# Reshaping a minibinder against a Streptomyces DUF4279 protein

A tyrosine stands on one strand of the target, between a phenylalanine and an asparagine on neighboring stretches of the binding site. The target is a DUF4279 domain-containing protein from Streptomyces sioyaensis, and the rest of the site mixes strands with arginine-rich loops. Every structure and every effect on binding described here is computed, not measured.

Target sequence: MCERFKPSKESGVVMSAEPNTSHPWVLTDVSLIIKKVDLDPEAVSQRLGITATGVYRPEQGPQGRNRGREGIWRLQCDERTTRDFSEQLNTVLSATEEKQVEIRELIMEGHEIHLSVYGFAGTGSVLPFSARDLDRISRLNLPLELSPNTNAR

The starting binder has 94 residues and four helices: LSLDNFNFSSENYDVIAYRIVNRLQDEQEIYFDPQKKDYLYDAMRKIVEKVKDPEEAKKKIEELLEAVVKKYKEGGDIDDEELQEILKKAIEQL

Co-folded model of the target and the binder:
Amino acid sequence: MCERFKPSKESGVVMSAEPNTSHPWVLTDVSLIIKKVDLDPEAVSQRLGITATGVYRPEQGPQGRNRGREGIWRLQCDERTTRDFSEQLNTVLSATEEKQVEIRELIMEGHEIHLSVYGFAGTGSVLPFSARDLDRISRLNLPLELSPNTNAR
Amino acid sequence: LSLDNFNFSSENYDVIAYRIVNRLQDEQEIYFDPQKKDYLYDAMRKIVEKVKDPEEAKKKIEELLEAVVKKYKEGGDIDDEELQEILKKAIEQL
């Protein structure tokens, strides 16, 4: 017995549907994240030949920040380019895998670098990785962080 | 920090909240790690659920985000405890 329906608070009154039991995470994004105290975002972009999609600049003010002046450089692929997770991942990997030497140089200079995947993970949802993409990720030799928001929907 | 371009309906909450945080990060040049994004999304959801009037909910979310940005900029960052305290106070005042 399989009928699709949309559960709600009122679904107990009228209820029929088969849920999709193998649907992907939604509102995903994939990022290369680079962090360092006193990070110079322009120098990172120039070294990699990649324009950052987002930056957080180290504070320059007199306020005496105890957390130091950590800056962040981010290359993010998200719904503004494509809603498909596999295409988001391919976009970031394609830009990143050709820059392994430069990435190693940045790490040796004190940058912390990792790949990040974020998305809304509904009940029964999946995050699909092909074997090819897993091999590409492994070759980068970077930490990978997977961060599901499970409070969505 | 104006949310006038966003329509707060329950069918579009996840999309709207996601876009608000992306816009906030871009416009303010700030960064929220995934845990902090989860806290923000949860707080915005609670506001929308408790404040039934969409325009009032929008105003409350604007006020919340302004407080978060202010704290972030004052410290040069915001940690989880600082963020959660701001969010908790905003929810308690609903």

Each design mutates the parent, meaning the best binder so far, and is compared with it. All mutations are in the binder.

## Asparagine in place of Tyr18, methionine in place of Pro34, glutamate in place of Asp79

Tyr18, on helix 1, contacts target Leu27, Asp29 and Glu79. Pro34, on helix 2, rests against target Tyr118 and Ser147, while loop residue Asp79 pairs with target Arg67. Together the mutations sharply weaken predicted binding. No reliable pose emerges, so the cause cannot be traced.

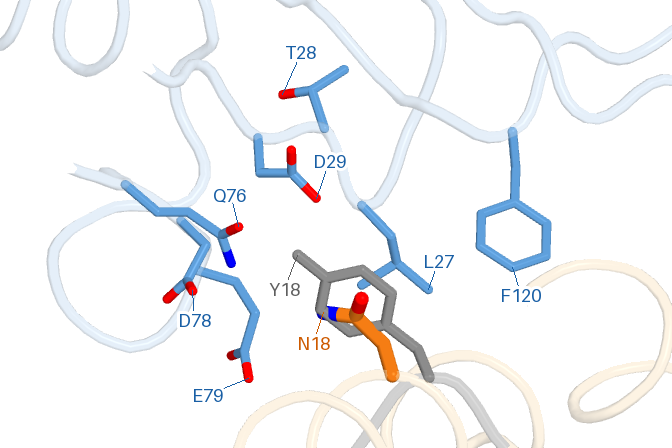
Asparagine (orange) replaces Tyr18 (gray) near target Leu27, Asp29 and Glu79 (blue). Here and below, any dashes link polar atoms that lie close in one sampled model; the text goes by what most predictions agree on, which may be fewer bonds.

## Aspartate in place of Asn22

Asn22, on helix 1, only grazes target Gln76, Asp78 and Arg80. Predicted binding deteriorates greatly. The aspartate hydrogen-bonds to Gln76 and pairs with Arg80, but also approaches Asp78, whose like charge may outweigh those gains in this parent.

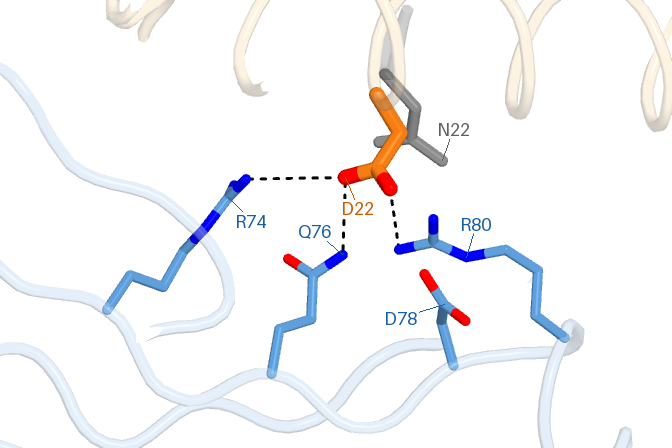
Aspartate replaces Asn22 near target Gln76, Asp78 and Arg80.

## Leucine in place of Arg19, glutamate in place of Asp77

Arg19, on helix 1, pairs with target Glu79 but lies near target Arg83. Loop residue Asp77 leans on target Arg67. Computed affinity hardly moves. Leucine keeps the packing against Glu79, perhaps trading lost attraction for less repulsion, while the new glutamate makes little contact.

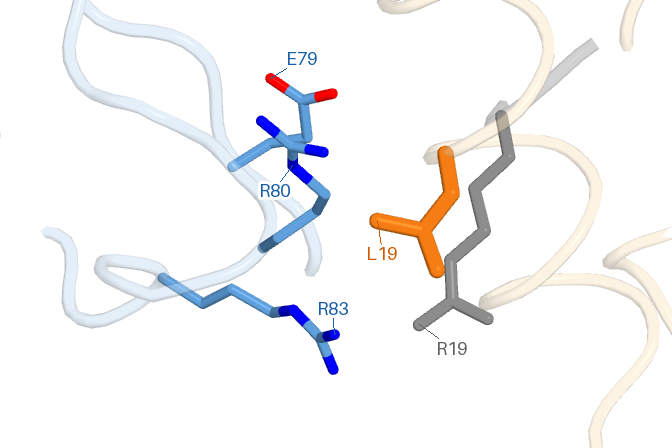
Leucine replaces Arg19 near target Glu79 and Arg83.

## Glutamate in place of Asp42

Asp42, on helix 2, has no lasting target contact. Swap in glutamate and the design is expected to bind much like the parent. The longer acid finds no partner either.

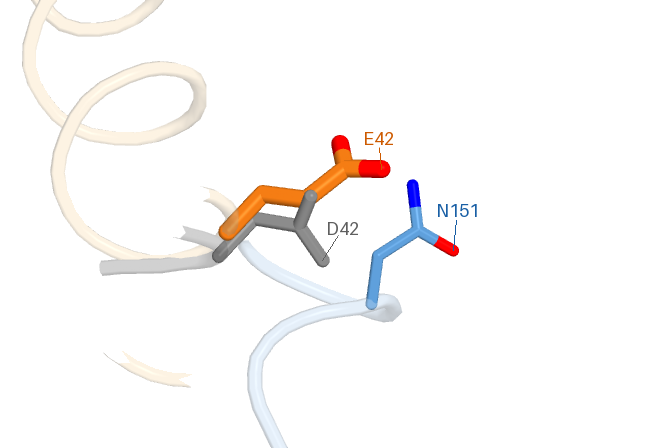
Glutamate replaces Asp42 near target Asn151.

## Aspartate in place of Tyr31, serine in place of Asp38

Loop residue Tyr31 lies against target Ile72 and Arg74. Asp38, on helix 2, hydrogen-bonds to target Tyr118 and Asn149. Incorporating both mutations reduces predicted affinity. The new aspartate pairs with Arg74, but serine scarcely reaches its neighbors and the binder shifts. One salt bridge probably cannot replace the lost packing and hydrogen bonds.

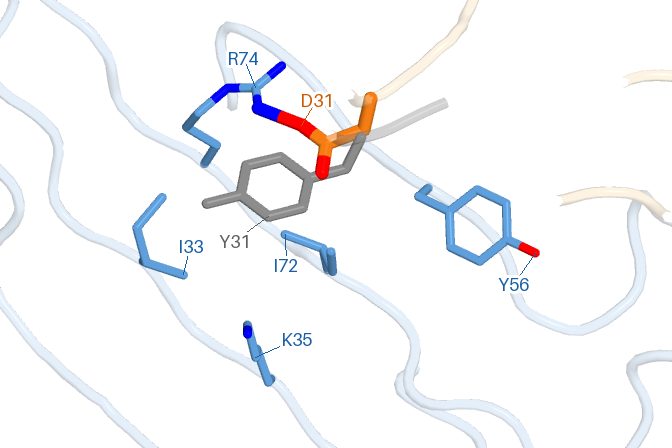
Aspartate replaces Tyr31 near target Ile72 and Arg74.

## Alanine in place of Glu11, proline in place of Asp26, arginine in place of Tyr31

Glu11, in a loop, has no steady partner. Asp26, on helix 1, pairs with target Arg74 and Arg80, and Tyr31 covers target Ile72. The design is predicted to bind far more loosely, with no dependable pose. Proline may disrupt the helix, and the new arginine may repel Arg74.

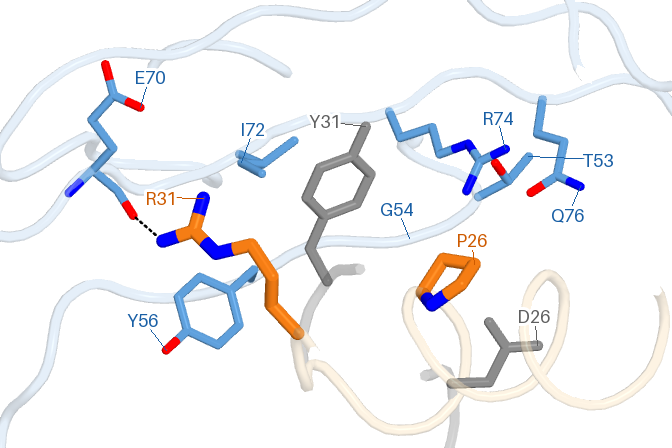
Arginine replaces Tyr31 and proline replaces Asp26 near target Ile72 and Arg74.

## Methionine in place of Tyr18, asparagine in place of Arg19, tryptophan in place of Asp26

These helix 1 residues reach target Leu27, Asp29, Glu79, Arg74 and Arg80. Changing them together severely weakens modelled binding and leaves the pose uncertain. Tryptophan may be too bulky here, but no mutation can be singled out.

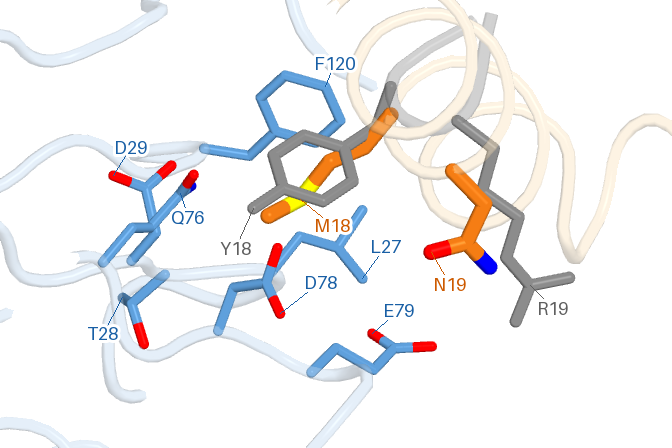
Methionine replaces Tyr18 and asparagine replaces Arg19 near target Leu27 and Glu79.

## Glycine in place of Asp77

Asp77 touches target Arg67 from the loop after helix 3. Predicted binding improves, and this design becomes the parent. Glycine forms backbone hydrogen bonds with target Tyr56 and Arg67, probably because its flexibility lets the loop settle closer.

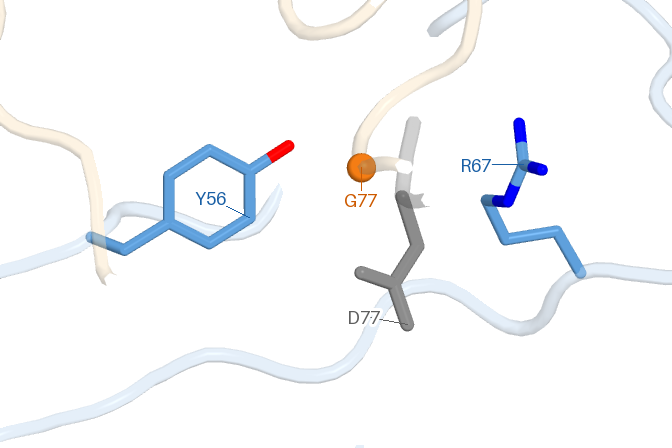
Glycine replaces Asp77 near target Tyr56 and Arg67.

## Proline in place of Tyr13, aspartate in place of Glu49, threonine in place of Asp79

Tyr13 on helix 1 and Glu49 on helix 2 lack steady target contacts, while Asp79 pairs with target Arg67. Computed affinity rises, and all three mutations carry forward. Threonine gives up the salt bridge, and the other two still have no partners. Helix 1 gains some contacts and loses others, leaving the improvement without a clear explanation.

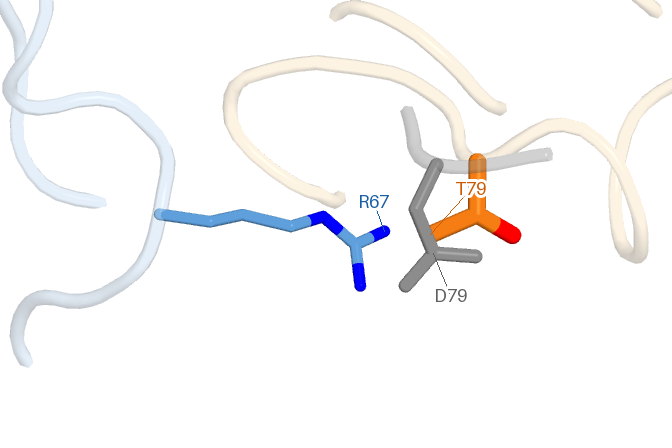
Threonine replaces Asp79 near target Arg67.

## Phenylalanine in place of Arg19, isoleucine in place of Pro34, tyrosine in place of Asp38

Arg19 now sits near target Arg83, while Pro34 and Asp38 both contact target Tyr118. Swap in these residues and the result is a much weaker predicted binder. All three pack against the target, yet binder Tyr18, Asn22 and Gln25 lose contacts. The added bulk may unseat helix 1.

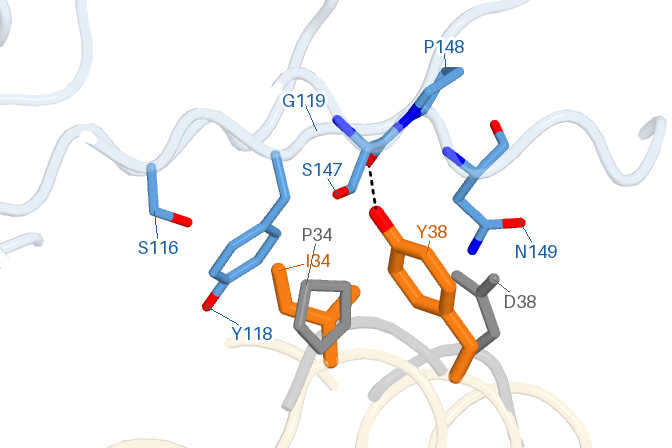
Tyrosine replaces Asp38 and isoleucine replaces Pro34 near target Tyr118, Ser147 and Asn149.

## Phenylalanine in place of Tyr41

Tyr41, on helix 2, nestles against target Tyr118 and Phe120. The mutation is not expected to alter affinity appreciably. Phenylalanine keeps that packing, suggesting the ring matters more than the hydroxyl.

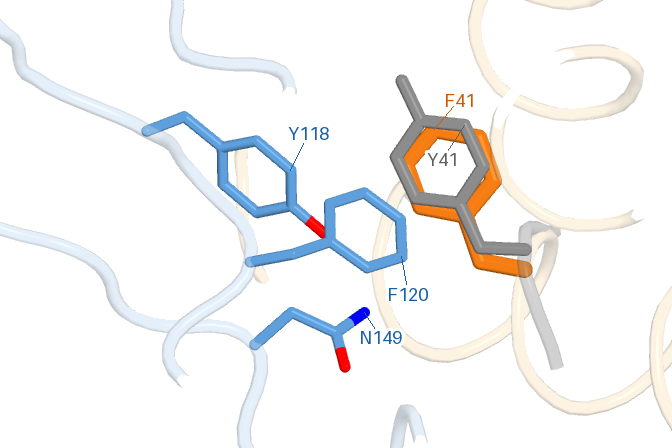
Phenylalanine replaces Tyr41 near target Tyr118 and Phe120.

## Glutamine in place of Asp26

Asp26 forms a salt bridge with target Arg74. The design is predicted to be on par with the parent. Glutamine loses the bridge and just brushes target Thr53, so the charge appears dispensable.

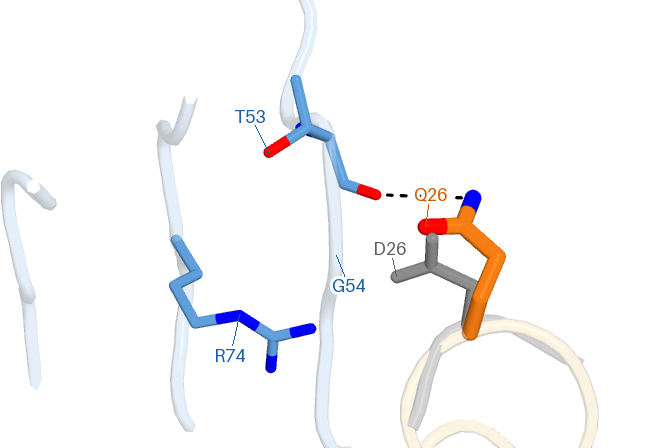
Glutamine replaces Asp26 near target Thr53 and Arg74.

## Methionine in place of Tyr18, asparagine in place of Asp26

Tyr18 now contacts target Leu27, Thr28 and Glu79, and Asp26 still pairs with target Arg74. The mutations improve predicted binding, giving a new parent. Methionine fits against Leu27 and Glu79, while asparagine touches target Thr53 and hydrogen-bonds to Arg74. Helix 1 may sit better, though neither mutation can take sole credit. Methionine's earlier poor showing presumably reflects the mutations accompanying it.

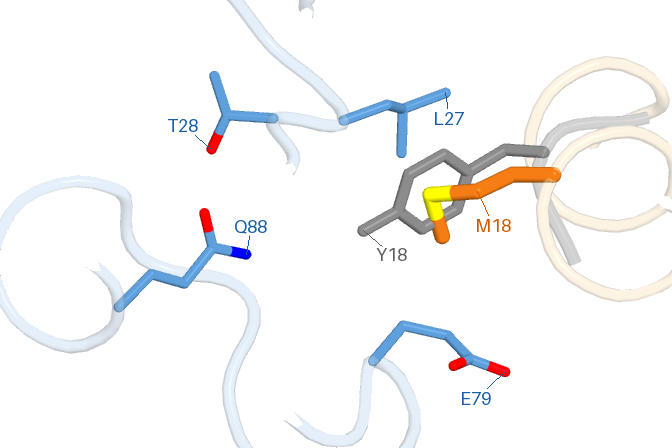
Methionine replaces Tyr18 near target Leu27 and Glu79.

## Glutamine in place of Asp14, aspartate in place of Asn22

Asp14, on helix 1, touches target Phe120 and pairs with target Arg153. Asn22 now hydrogen-bonds to target Gln76 and Glu79. Modelled binding deteriorates. Glutamine packs against target Leu27 and Phe120 but loses the salt bridge, while aspartate turns to target Arg80. Either loss of partners could contribute.

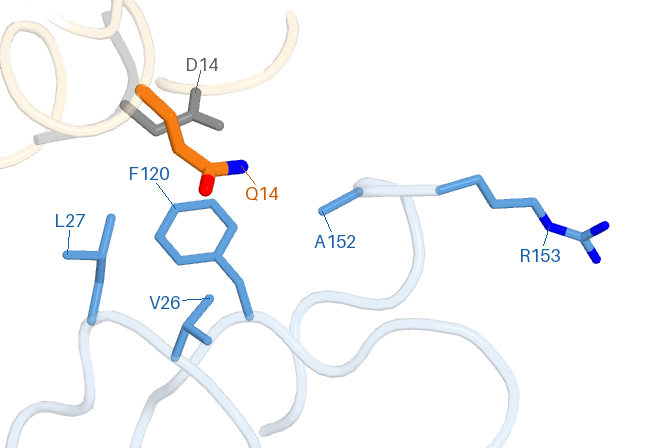
Glutamine replaces Asp14 near target Leu27, Phe120 and Arg153.

## Aspartate in place of Asn22, asparagine in place of Gly75

Asn22 bonds to target Gln76 and Glu79, and the backbone of Gly75, ending helix 3, bonds to target Arg67. Computed affinity stays about level, and the parent stands. Aspartate again pairs with target Arg80, and the new asparagine lies against Arg67. The cost of aspartate at position 22 apparently depends on the surrounding sequence.

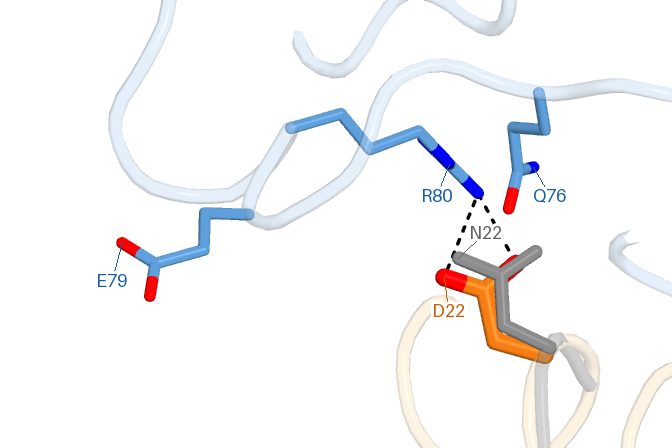
Aspartate replaces Asn22 near target Gln76, Glu79 and Arg80.

## Phenylalanine in place of Tyr41, isoleucine in place of Val69, asparagine in place of Gly75

Tyr41 meets target Tyr118 and Phe120, Gly75 bonds to target Arg67, and Val69, on helix 3, has no steady target contact. Swap in all three and the binder is predicted to be weaker. The mutated positions keep their contacts, but binder Asn22 lets go of target Glu79. Why these mutations would cause that is unclear.

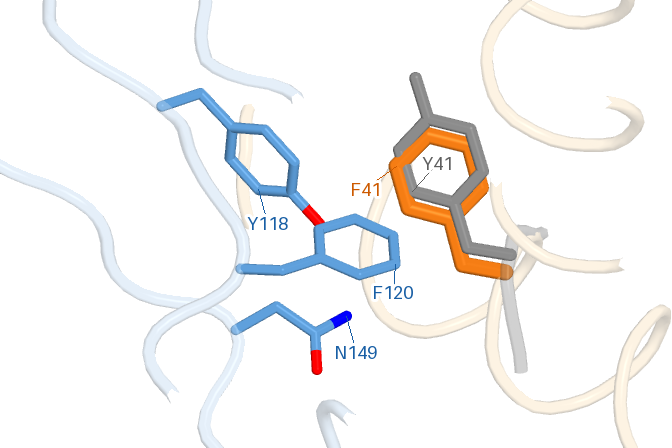
Phenylalanine replaces Tyr41 near target Tyr118 and Phe120.

## What this target wants

The best design carries Pro13, Met18, Asn26, Asp49, Gly77 and Thr79. It has a confidently modelled interface and is predicted to bind far better than the start.

Final sequence: LSLDNFNFSSENPDVIAMRIVNRLQNEQEIYFDPQKKDYLYDAMRKIVDKVKDPEEAKKKIEELLEAVVKKYKEGGGITDEELQEILKKAIEQL

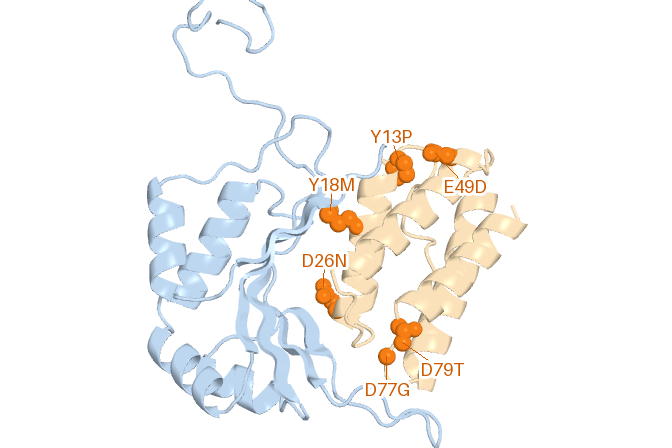
The final complex shows the target in pale blue, the binder in pale orange and the changed side chains as orange spheres.

Around target Tyr118, Phe120 and Asn149, the predictions favor keeping binder Pro34, Asp38 and an aromatic ring at 41. On helix 1, they favor nonpolar Val15 and Met18 against target Leu27, Asp14 facing target Arg153, and neutral hydrogen-bonding asparagines at 22 and 26. Binder Tyr31 supplies packing against target Ile72. Near target Tyr56 and Arg67, a glycine-rich binder loop at 75 to 77 is favored, with its backbone available for hydrogen bonds.

The predictions argue against charge at 31, proline or tryptophan at 26, and extra bulk at 34 and 38, although these appear only in combination with other mutations. Aspartate at 22 never improves a design, a reminder that a new salt bridge to one of this target's arginines need not raise predicted affinity.